# Fitting a nanobody to a Fusobacterium heat-inducible protein

This site poses a problem of mixed chemistry. Its strands and loops set greasy side chains among glutamates and amides, and a binder has to cover the nonpolar patches without leaving buried polar groups unpaired. The target is a heat-inducible protein from Fusobacterium, possibly just one domain of it, and the binder is a nanobody.

Target sequence: MKKIILSITILISLIGCTNLEKKEESLPQTINSVVELINVEYNLVNIFPDQGLTLGFDENGRIFGYSGLNRFFGRAEIINGSIKIVSLSSTRMGGSREDLIREDQYLTLLKSMTKIQKENENLVLSNEKEEQLIFSVK

Starting nanobody: QVQLVESGGGLVQAGGSLRLSCAASGITFSNSFMAWYRQDPGKQRALVARIFTKGSPAYDDSVKGRFTISRDNAKNTVHLQMNSLKPEDTAVYYCNAQPIGSVPPYWGQGTQVTVSS

Predicted structure:
């Protein structure tokens, strides 16, 4: 399931082929290096504070949280501080126009994120436009 | 209308100290996350330190114990005290402000820090 010889780490040479012969599904290790608390929902604190917006991770790269209106869940791939949200689904509760716009803005920003890092006990995601979602456990 | 003006950069010998300052206007400073980023040629800007609205700091591992970020909400300033400087600290340093509710953040014009061996 994987290109043995083709290191995903781009191949600088085939080093012959050297080994990246790793054989693992390595996701949990990567997540633990950038997310301090697994199975805990972090609160969004820099955008729409006090609206209960959250994000959490399990050890397998699944993500979950609250969009201020709906629960969402999905999957992320995290490698060396890069993140890609590869799927995202949510419940379908209705709400006010303001709630729906805020939900769409949050989830759109979340799906656009390309970097993830921990900052002490906080979690920060950012994208190539340098937009940021800052999360805290409080 | 938002302005972030950095000062305090310059040339210093390794082991020395500099204090960077950033004066902010046009934002609600006390409700802004403030940060210092650095940029090396050909790379994206990287976080050096962030100070949260209530004063809690976070640091990149490479500067912990040497750099201190602080804020003065009365003067709308954020500072980076840089001690025990090393040649690899040489970079352009940028002030970054993210007011609560703003997307994207605001950036200053940058100040050069050069640490000679």
């Amino acid at each position: 399931m994987k290109k043995i010889i083709l290191s995903i780490t781009i191949l600088i040479s085939l080093i012959g082929c050297t080994n990246l012969e790793k054989k693992e599904e390595s996701l949990p290790q990567t997540i633990n290096s950038v997310v301090e608390l697994i199975n805990v929902e972090y609160n969004l604190v820099n955008i729409f504070p006090d609206q209960g917006l959250t994000l959490g991770f399990d050890e397998n790269g699944r993500i979950f949280g609250y969009s201020g209106l709906n629960r969402f869940f999905g999957r992320a791939e995290i490698i060396n501080g890069s993140i890609k949200i590869v799927s995202l689904s949510s419940t379908r509760m209705g709400g006010s126009r303001e709630d729906l716009i805020r939900e769409d803005q949050y989830l759109t920003l979340l799906k656009s994120m390309t970097k993830i890092q921990k900052e002490n006990e906080n979690l920060v995601l950012s994208n190539e436009k340098e937009e940021q979602l800052i999360f805290s456990v409080k | 209308q938002v302005q972030l003006v950095e000062s305090g950069g310059g040339l210093v010998q390794a082991g020395g100290s500099l204090r960077l300052s950033c004066a902010a206007s046009g934002i609600t400073f006390s409700n802004s996350f403030m940060a210092w980023y650095r940029q090396d040629p050909g790379k994206q800007r990287a976080l050096v330190a962030r100070i949260f609205t209530k004063g809690s700091p976070a640091y990149d591992d490479s500067v912990k114990g040497r750099f201190t970020i602080s804020r003065d909400n009365a003067k709308n300033t954020v500072h980076l005290q840089m001690n025990s400087l090393k040649p690899e600290d040489t970079a352009v340093y940028y002030c970054n402000a993210q007011p609560i509710g703003s997307v994207p953040p605001y950036w200053g014009q940058g100040t050069q820090v050069t640490v000679s061996s």

Every structure and every effect on binding here is a computed prediction, not a measurement. Residues are numbered sequentially along each chain, not by an antibody scheme. Each trial changes the incumbent, the best design so far, in its binding loops (CDR1 to CDR3).

## Trial 1: alanine in place of Phe33, isoleucine in place of Val103

What comes of shrinking a CDR1 side chain and enlarging one in CDR3?

Result: Predicted affinity is far lower. In the incumbent, Phe33 covers target Val45, Asn46 and Ile134, while Val103 rests against target Ile47, Leu109 and Glu131. The variant cannot be placed reliably. Alanine may leave a hollow, or isoleucine may crowd its neighbors.

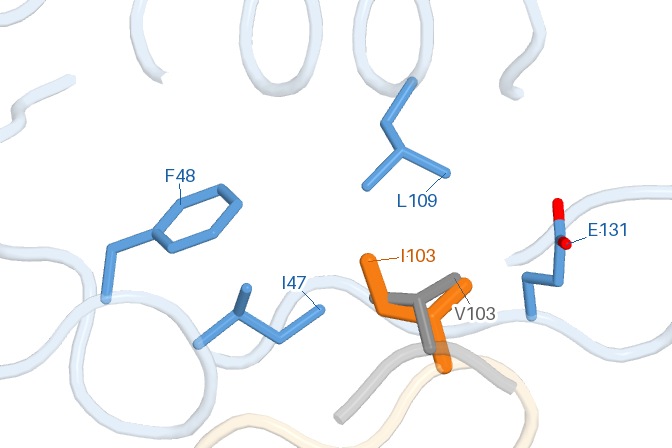
Isoleucine in place of Val103 near target Ile47, Phe48, Leu109 and Glu131, with the old side chain gray, the new one orange and target residues blue. Here and below, any dashes link polar atoms that lie close in one sampled model; the description keeps to bonds found in a majority of the models.

## Trial 2: arginine in place of Phe33

How does a positive charge fare in CDR1?

Result: The modelled interface deteriorates sharply, and no dependable arrangement emerges. Arginine probably suits target Val45 and Ile134 poorly, since neither can pair with its charge.

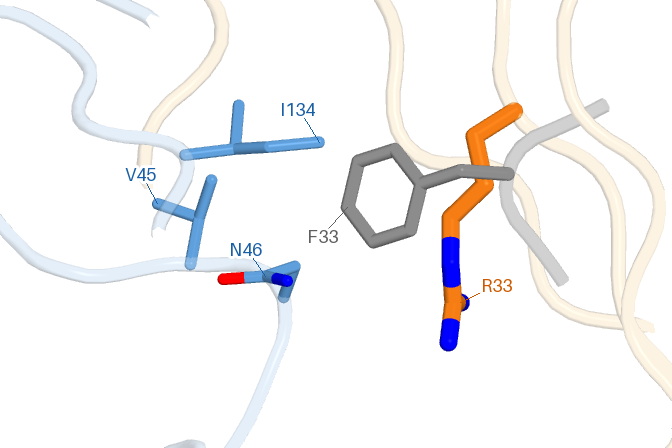
Arginine in place of Phe33, with target Val45, Asn46 and Ile134.

## Trial 3: tyrosine in place of Phe33

What does adding a hydroxyl to this ring do?

Result: The variant scores below the incumbent. Tyr33 keeps the old contacts and adds a hydrogen bond to the backbone of target Val45, so the contacts alone do not explain the loss. Stripping water from the hydroxyl may cost more than the bond repays.

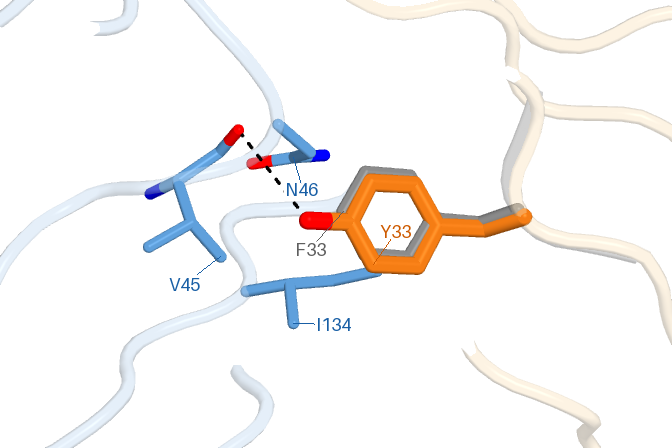
Tyrosine in place of Phe33, with target Val45, Asn46 and Ile134.

## Trial 4: phenylalanine in place of Arg50

What happens when a CDR2 charge becomes an aromatic ring?

Result: Predicted affinity falls steeply, and the binder's placement becomes uncertain. Arg50 forms a salt bridge with target Glu119, hydrogen-bonds to target Gln132 and touches target Ile134. Phenylalanine can make neither polar link, which likely explains the drop.

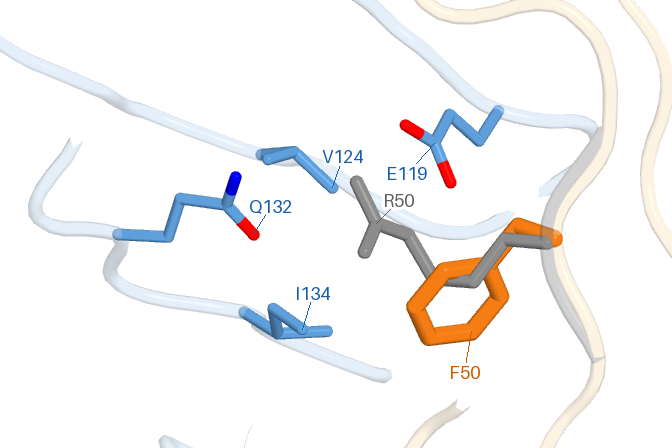
Phenylalanine in place of Arg50, laid onto the earlier pose, with target Glu119, Val124, Gln132 and Ile134.

## Trial 5: serine in place of Phe52, valine in place of Ala58

How does CDR2 respond to this redistribution of bulk?

Result: The design scores far below the incumbent, with no trustworthy pose. Phe52 lies against target Asn122 and Ile134, and Ala58 against target Glu119. Serine gives up the ring's surface while valine demands more room, and either could be responsible.

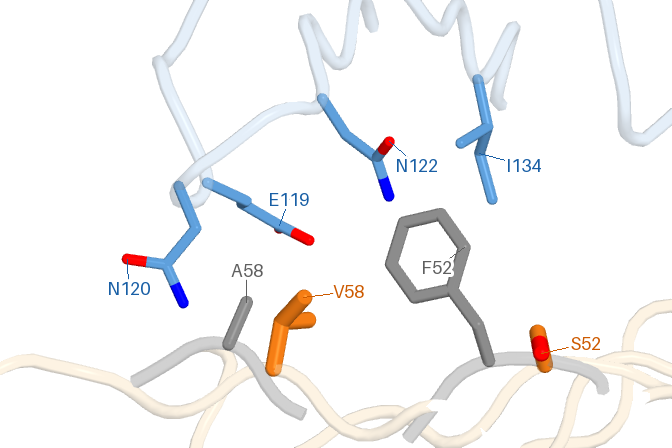
Valine in place of Ala58 and serine in place of Phe52, with target Glu119, Asn120, Asn122 and Ile134.

## Trial 6: tyrosine in place of Phe33, lysine in place of Pro104

What follows when Tyr33 is paired with a CDR3 lysine?

Result: The modelled interface deteriorates greatly, leaving the complex ill defined. Pro104 only grazes target Lys129 and Glu131. Tyr33 alone cost less, so lysine appears to add harm, perhaps through repulsion from target Lys129.

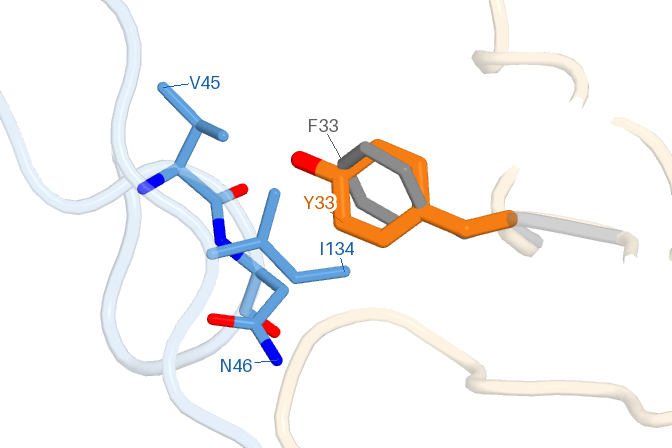
Tyrosine in place of Phe33, laid onto the earlier pose, with target Val45, Asn46 and Ile134.

## Trial 7: leucine in place of Gln98, asparagine in place of Val103

What if CDR3 turns greasier at one position and more polar at another?

Result: Predicted affinity is much lower, and no convincing complex forms. Gln98 brushes target Asn46, Ile47, Gln132 and Ile134. Asn103 would bring an amide to target Ile47 and Leu109, a plausible mismatch, though Leu98 may share the blame.

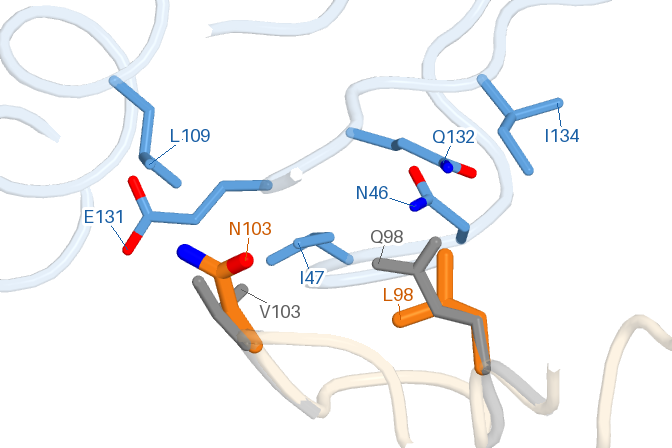
Asparagine in place of Val103 and leucine in place of Gln98, laid onto the earlier pose, with target Asn46, Ile47, Leu109, Glu131, Gln132 and Ile134.

## Trial 8: proline in place of Ala58, tyrosine in place of Pro99

What is the effect of adding a proline to CDR2 and removing one from CDR3?

Result: This pair scores well below the incumbent and has no settled pose. Ala58 meets target Glu119, while Pro99 hardly reaches target Asn46. Proline restricts the backbone, so either change might reshape its loop.

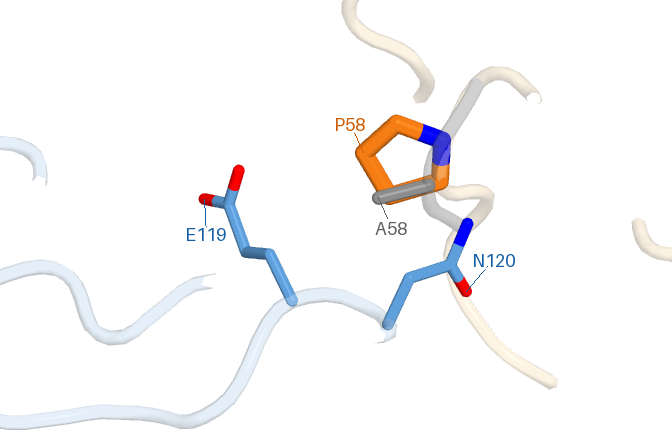
Proline in place of Ala58, with target Glu119 and Asn120.

## Trial 9: leucine in place of Arg50, tyrosine in place of Phe52

How does CDR2 fare with a charge removed and a hydroxyl added?

Result: Predicted affinity drops heavily, with no reliable placement. Leucine cannot form the salt bridge to target Glu119. Since replacing Arg50 alone was just as damaging, this says little about Tyr52.

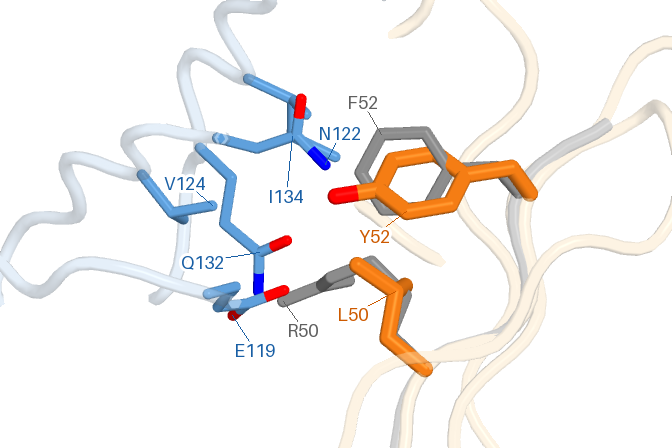
Tyrosine in place of Phe52 and leucine in place of Arg50, laid onto the earlier pose, with target Glu119, Asn122, Val124, Gln132 and Ile134.

## Trial 10: isoleucine in place of Pro104

What does a branched, nonpolar side chain do here in CDR3?

Result: The modelled interface improves, and this design becomes the incumbent. Ile104 settles against target Glu131, which proline only skimmed, and Val103 gains a backbone-to-backbone hydrogen bond with target Gln132. Arg50 loses contact with target Ile134, and Pro105 with target Glu130. Given lysine's showing, removing proline seems insufficient by itself; the nonpolar replacement probably helps seat the loop.

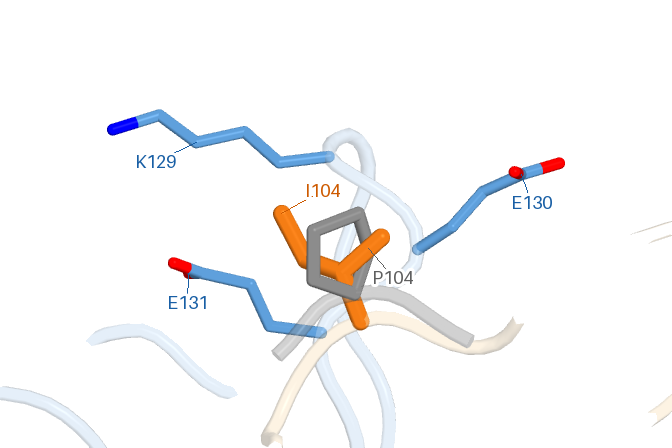
Isoleucine in place of Pro104, with the old binder laid onto the new pose, beside target Lys129, Glu130 and Glu131.

## Trial 11: leucine in place of Phe33, tyrosine in place of Ser102

What happens when CDR1 loses a ring and CDR3 gains one?

Result: Predicted affinity is higher, and both changes carry forward. Of phenylalanine's contacts, Leu33 keeps only target Ile134. Where serine made glancing contact, Tyr102 hydrogen-bonds through its backbone to target Asn46, which binder Ile100 now also touches. Framework Arg45 loses a salt bridge to target Glu130. A closer CDR3 fit may be the gain, but neither change can be credited alone.

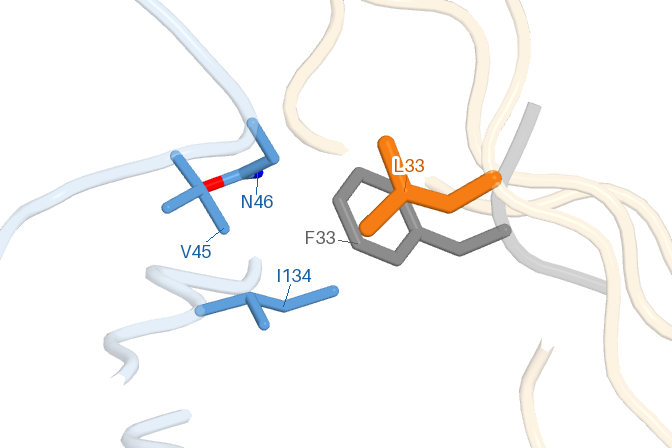
Leucine in place of Phe33, with target Val45, Asn46 and Ile134.

## Trial 12: valine in place of Leu33, isoleucine in place of Arg50

How do branched side chains fare at these CDR1 and CDR2 positions?

Result: The variant scores far below the incumbent and cannot be positioned with confidence. Losing the salt bridge to target Glu119 is again the likely cause, though the shorter Val33 may also fall short of target Ile134.

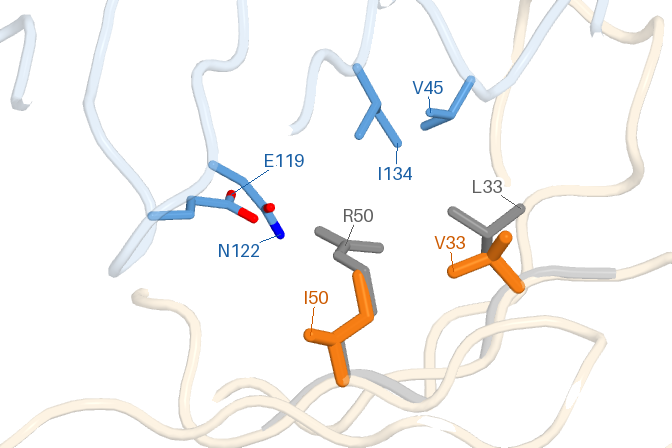
Isoleucine in place of Arg50 and valine in place of Leu33, laid onto the earlier pose, with target Val45, Glu119, Asn122 and Ile134.

## Trial 13: methionine in place of Arg50, tyrosine in place of Val103

What do a flexible neutral chain in CDR2 and a ring in CDR3 bring?

Result: The modelled interface deteriorates severely, with no credible pose. Methionine approaches arginine's reach but has no charge for target Glu119. Tyrosine may also overfill valine's space beside target Ile47 and Glu131.

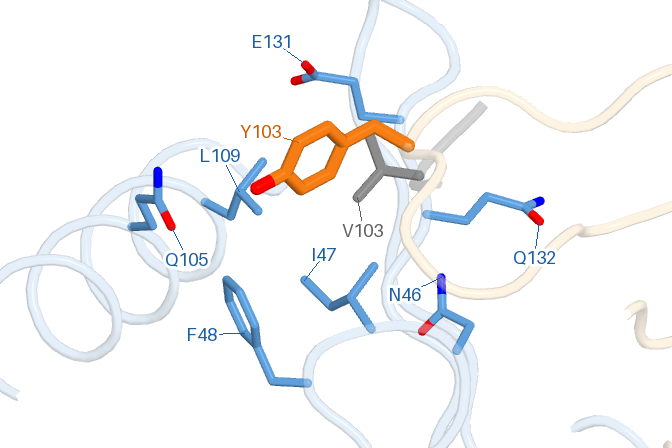
Tyrosine in place of Val103, laid onto the earlier pose, with target Asn46, Ile47, Phe48, Gln105, Leu109, Glu131 and Gln132.

## Trial 14: tyrosine in place of Phe52, threonine in place of Tyr102

What follows when CDR2 gains a tyrosine and CDR3 gives one up?

Result: Predicted affinity is much higher, making this the new incumbent. Phe52 had only faint contact with target Val45 and Asn122 by this stage. Tyr52 hydrogen-bonds to target Asn122 and lies against both it and target Ile134. Thr102 keeps the link to target Asn46 and adds backbone-to-backbone bonding there. Binder Ala58 gains contact with target Asn120, while Ile100 leaves target Asn46. Both changes plausibly contribute.

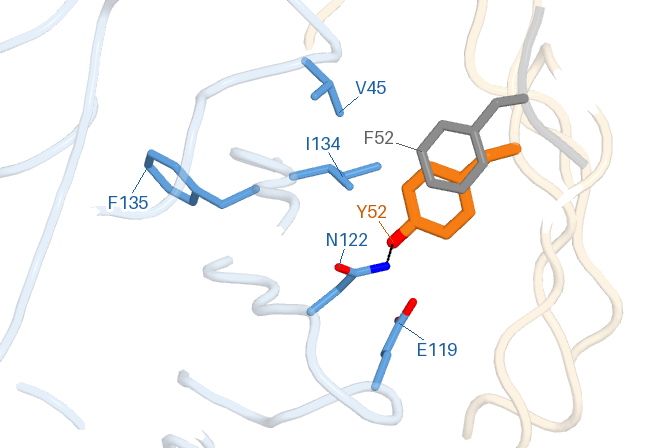
Tyrosine in place of Phe52, with target Val45, Glu119, Asn122, Ile134 and Phe135.

## Trial 15: valine in place of Ala58, serine in place of Thr102

How much do a few methyl groups in CDR2 and CDR3 matter?

Result: The design scores far below the incumbent, and its pose is unresolved. Ala58 sits against target Glu119 and Asn120, where valine may not fit. Serine could in principle keep the backbone bonds to target Asn46, but its effect is not isolated.

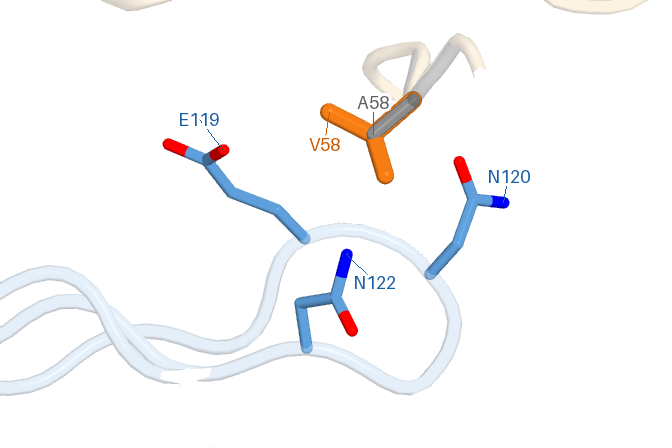
Valine in place of Ala58, laid onto the earlier pose, with target Glu119, Asn120 and Asn122.

## Trial 16: leucine in place of Tyr59

What happens when this CDR2 ring becomes aliphatic?

Result: Predicted affinity is essentially unchanged, and the incumbent keeps Tyr59. Both residues hydrogen-bond to target Asn120 through the backbone, which probably explains why the side chain matters little.

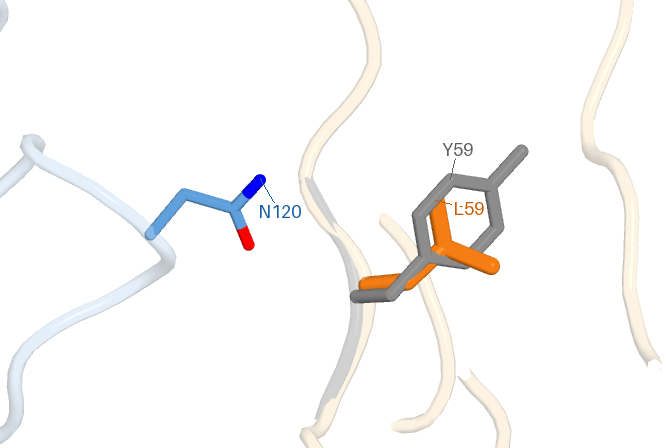
Leucine in place of Tyr59, with target Asn120.

## Trial 17: isoleucine in place of Leu33, valine in place of Ala58

What does branching next to the backbone do in CDR1 and CDR2?

Result: The modelled interface deteriorates markedly. Ile33 still meets target Ile134, but Val58 touches only target Glu119. Hydrogen bonds disappear from binder Tyr37 to target Gln132, from Tyr52 to target Asn122 and from Tyr59 to target Asn120. Valine may wedge CDR2 away, which would fit its other appearances, although it is never tested alone.

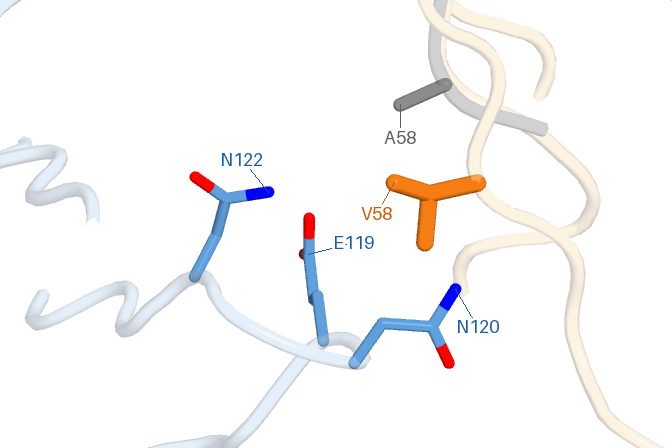
Valine in place of Ala58, with target Glu119, Asn120 and Asn122.

## What this target wants from a binder

The best design comes from trial 14. It carries Leu33, Tyr52, Thr102 and Ile104, scores far above the start and has a confidently predicted interface.

Final nanobody: QVQLVESGGGLVQAGGSLRLSCAASGITFSNSLMAWYRQDPGKQRALVARIYTKGSPAYDDSVKGRFTISRDNAKNTVHLQMNSLKPEDTAVYYCNAQPIGTVIPYWGQGTQVTVSS

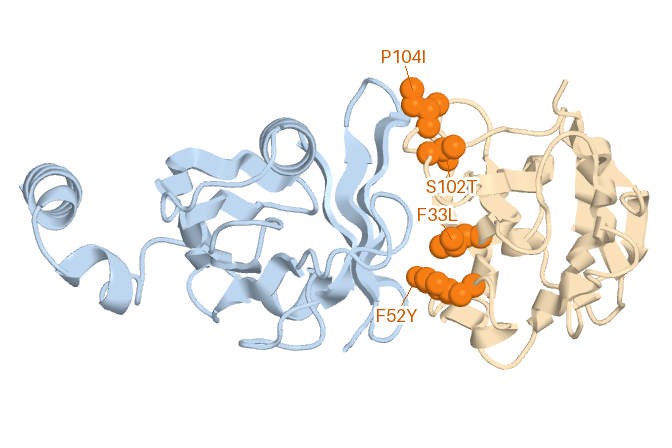
The final complex, with the target pale blue, the binder pale orange and side chains that differ from the start as orange spheres.

In CDR2, the predictions favor a positive charge at position 50 facing target Glu119, a tyrosine at 52 that bonds to target Asn122 while covering target Ile134, and a small alanine at 58. Position 59 works through its backbone and tolerates leucine.

In CDR1, they favor a nonpolar residue such as Leu33 against target Ile134. In CDR3, they favor Gly101 and Thr102 bonding through the backbone to target Asn46, a compact Val103 beside target Ile47 and bonded to target Gln132, and a nonpolar Ile104 against target Glu130 and Glu131. Framework Tyr37 and Trp107 add hydrogen bonds to target Gln132 and Glu130, respectively.

The predictions most clearly disfavor removing the charge at 50 or putting arginine or tyrosine at 33. Enlarging Ala58, replacing Val103 and placing lysine at 104 also look risky, though that evidence comes only from paired changes.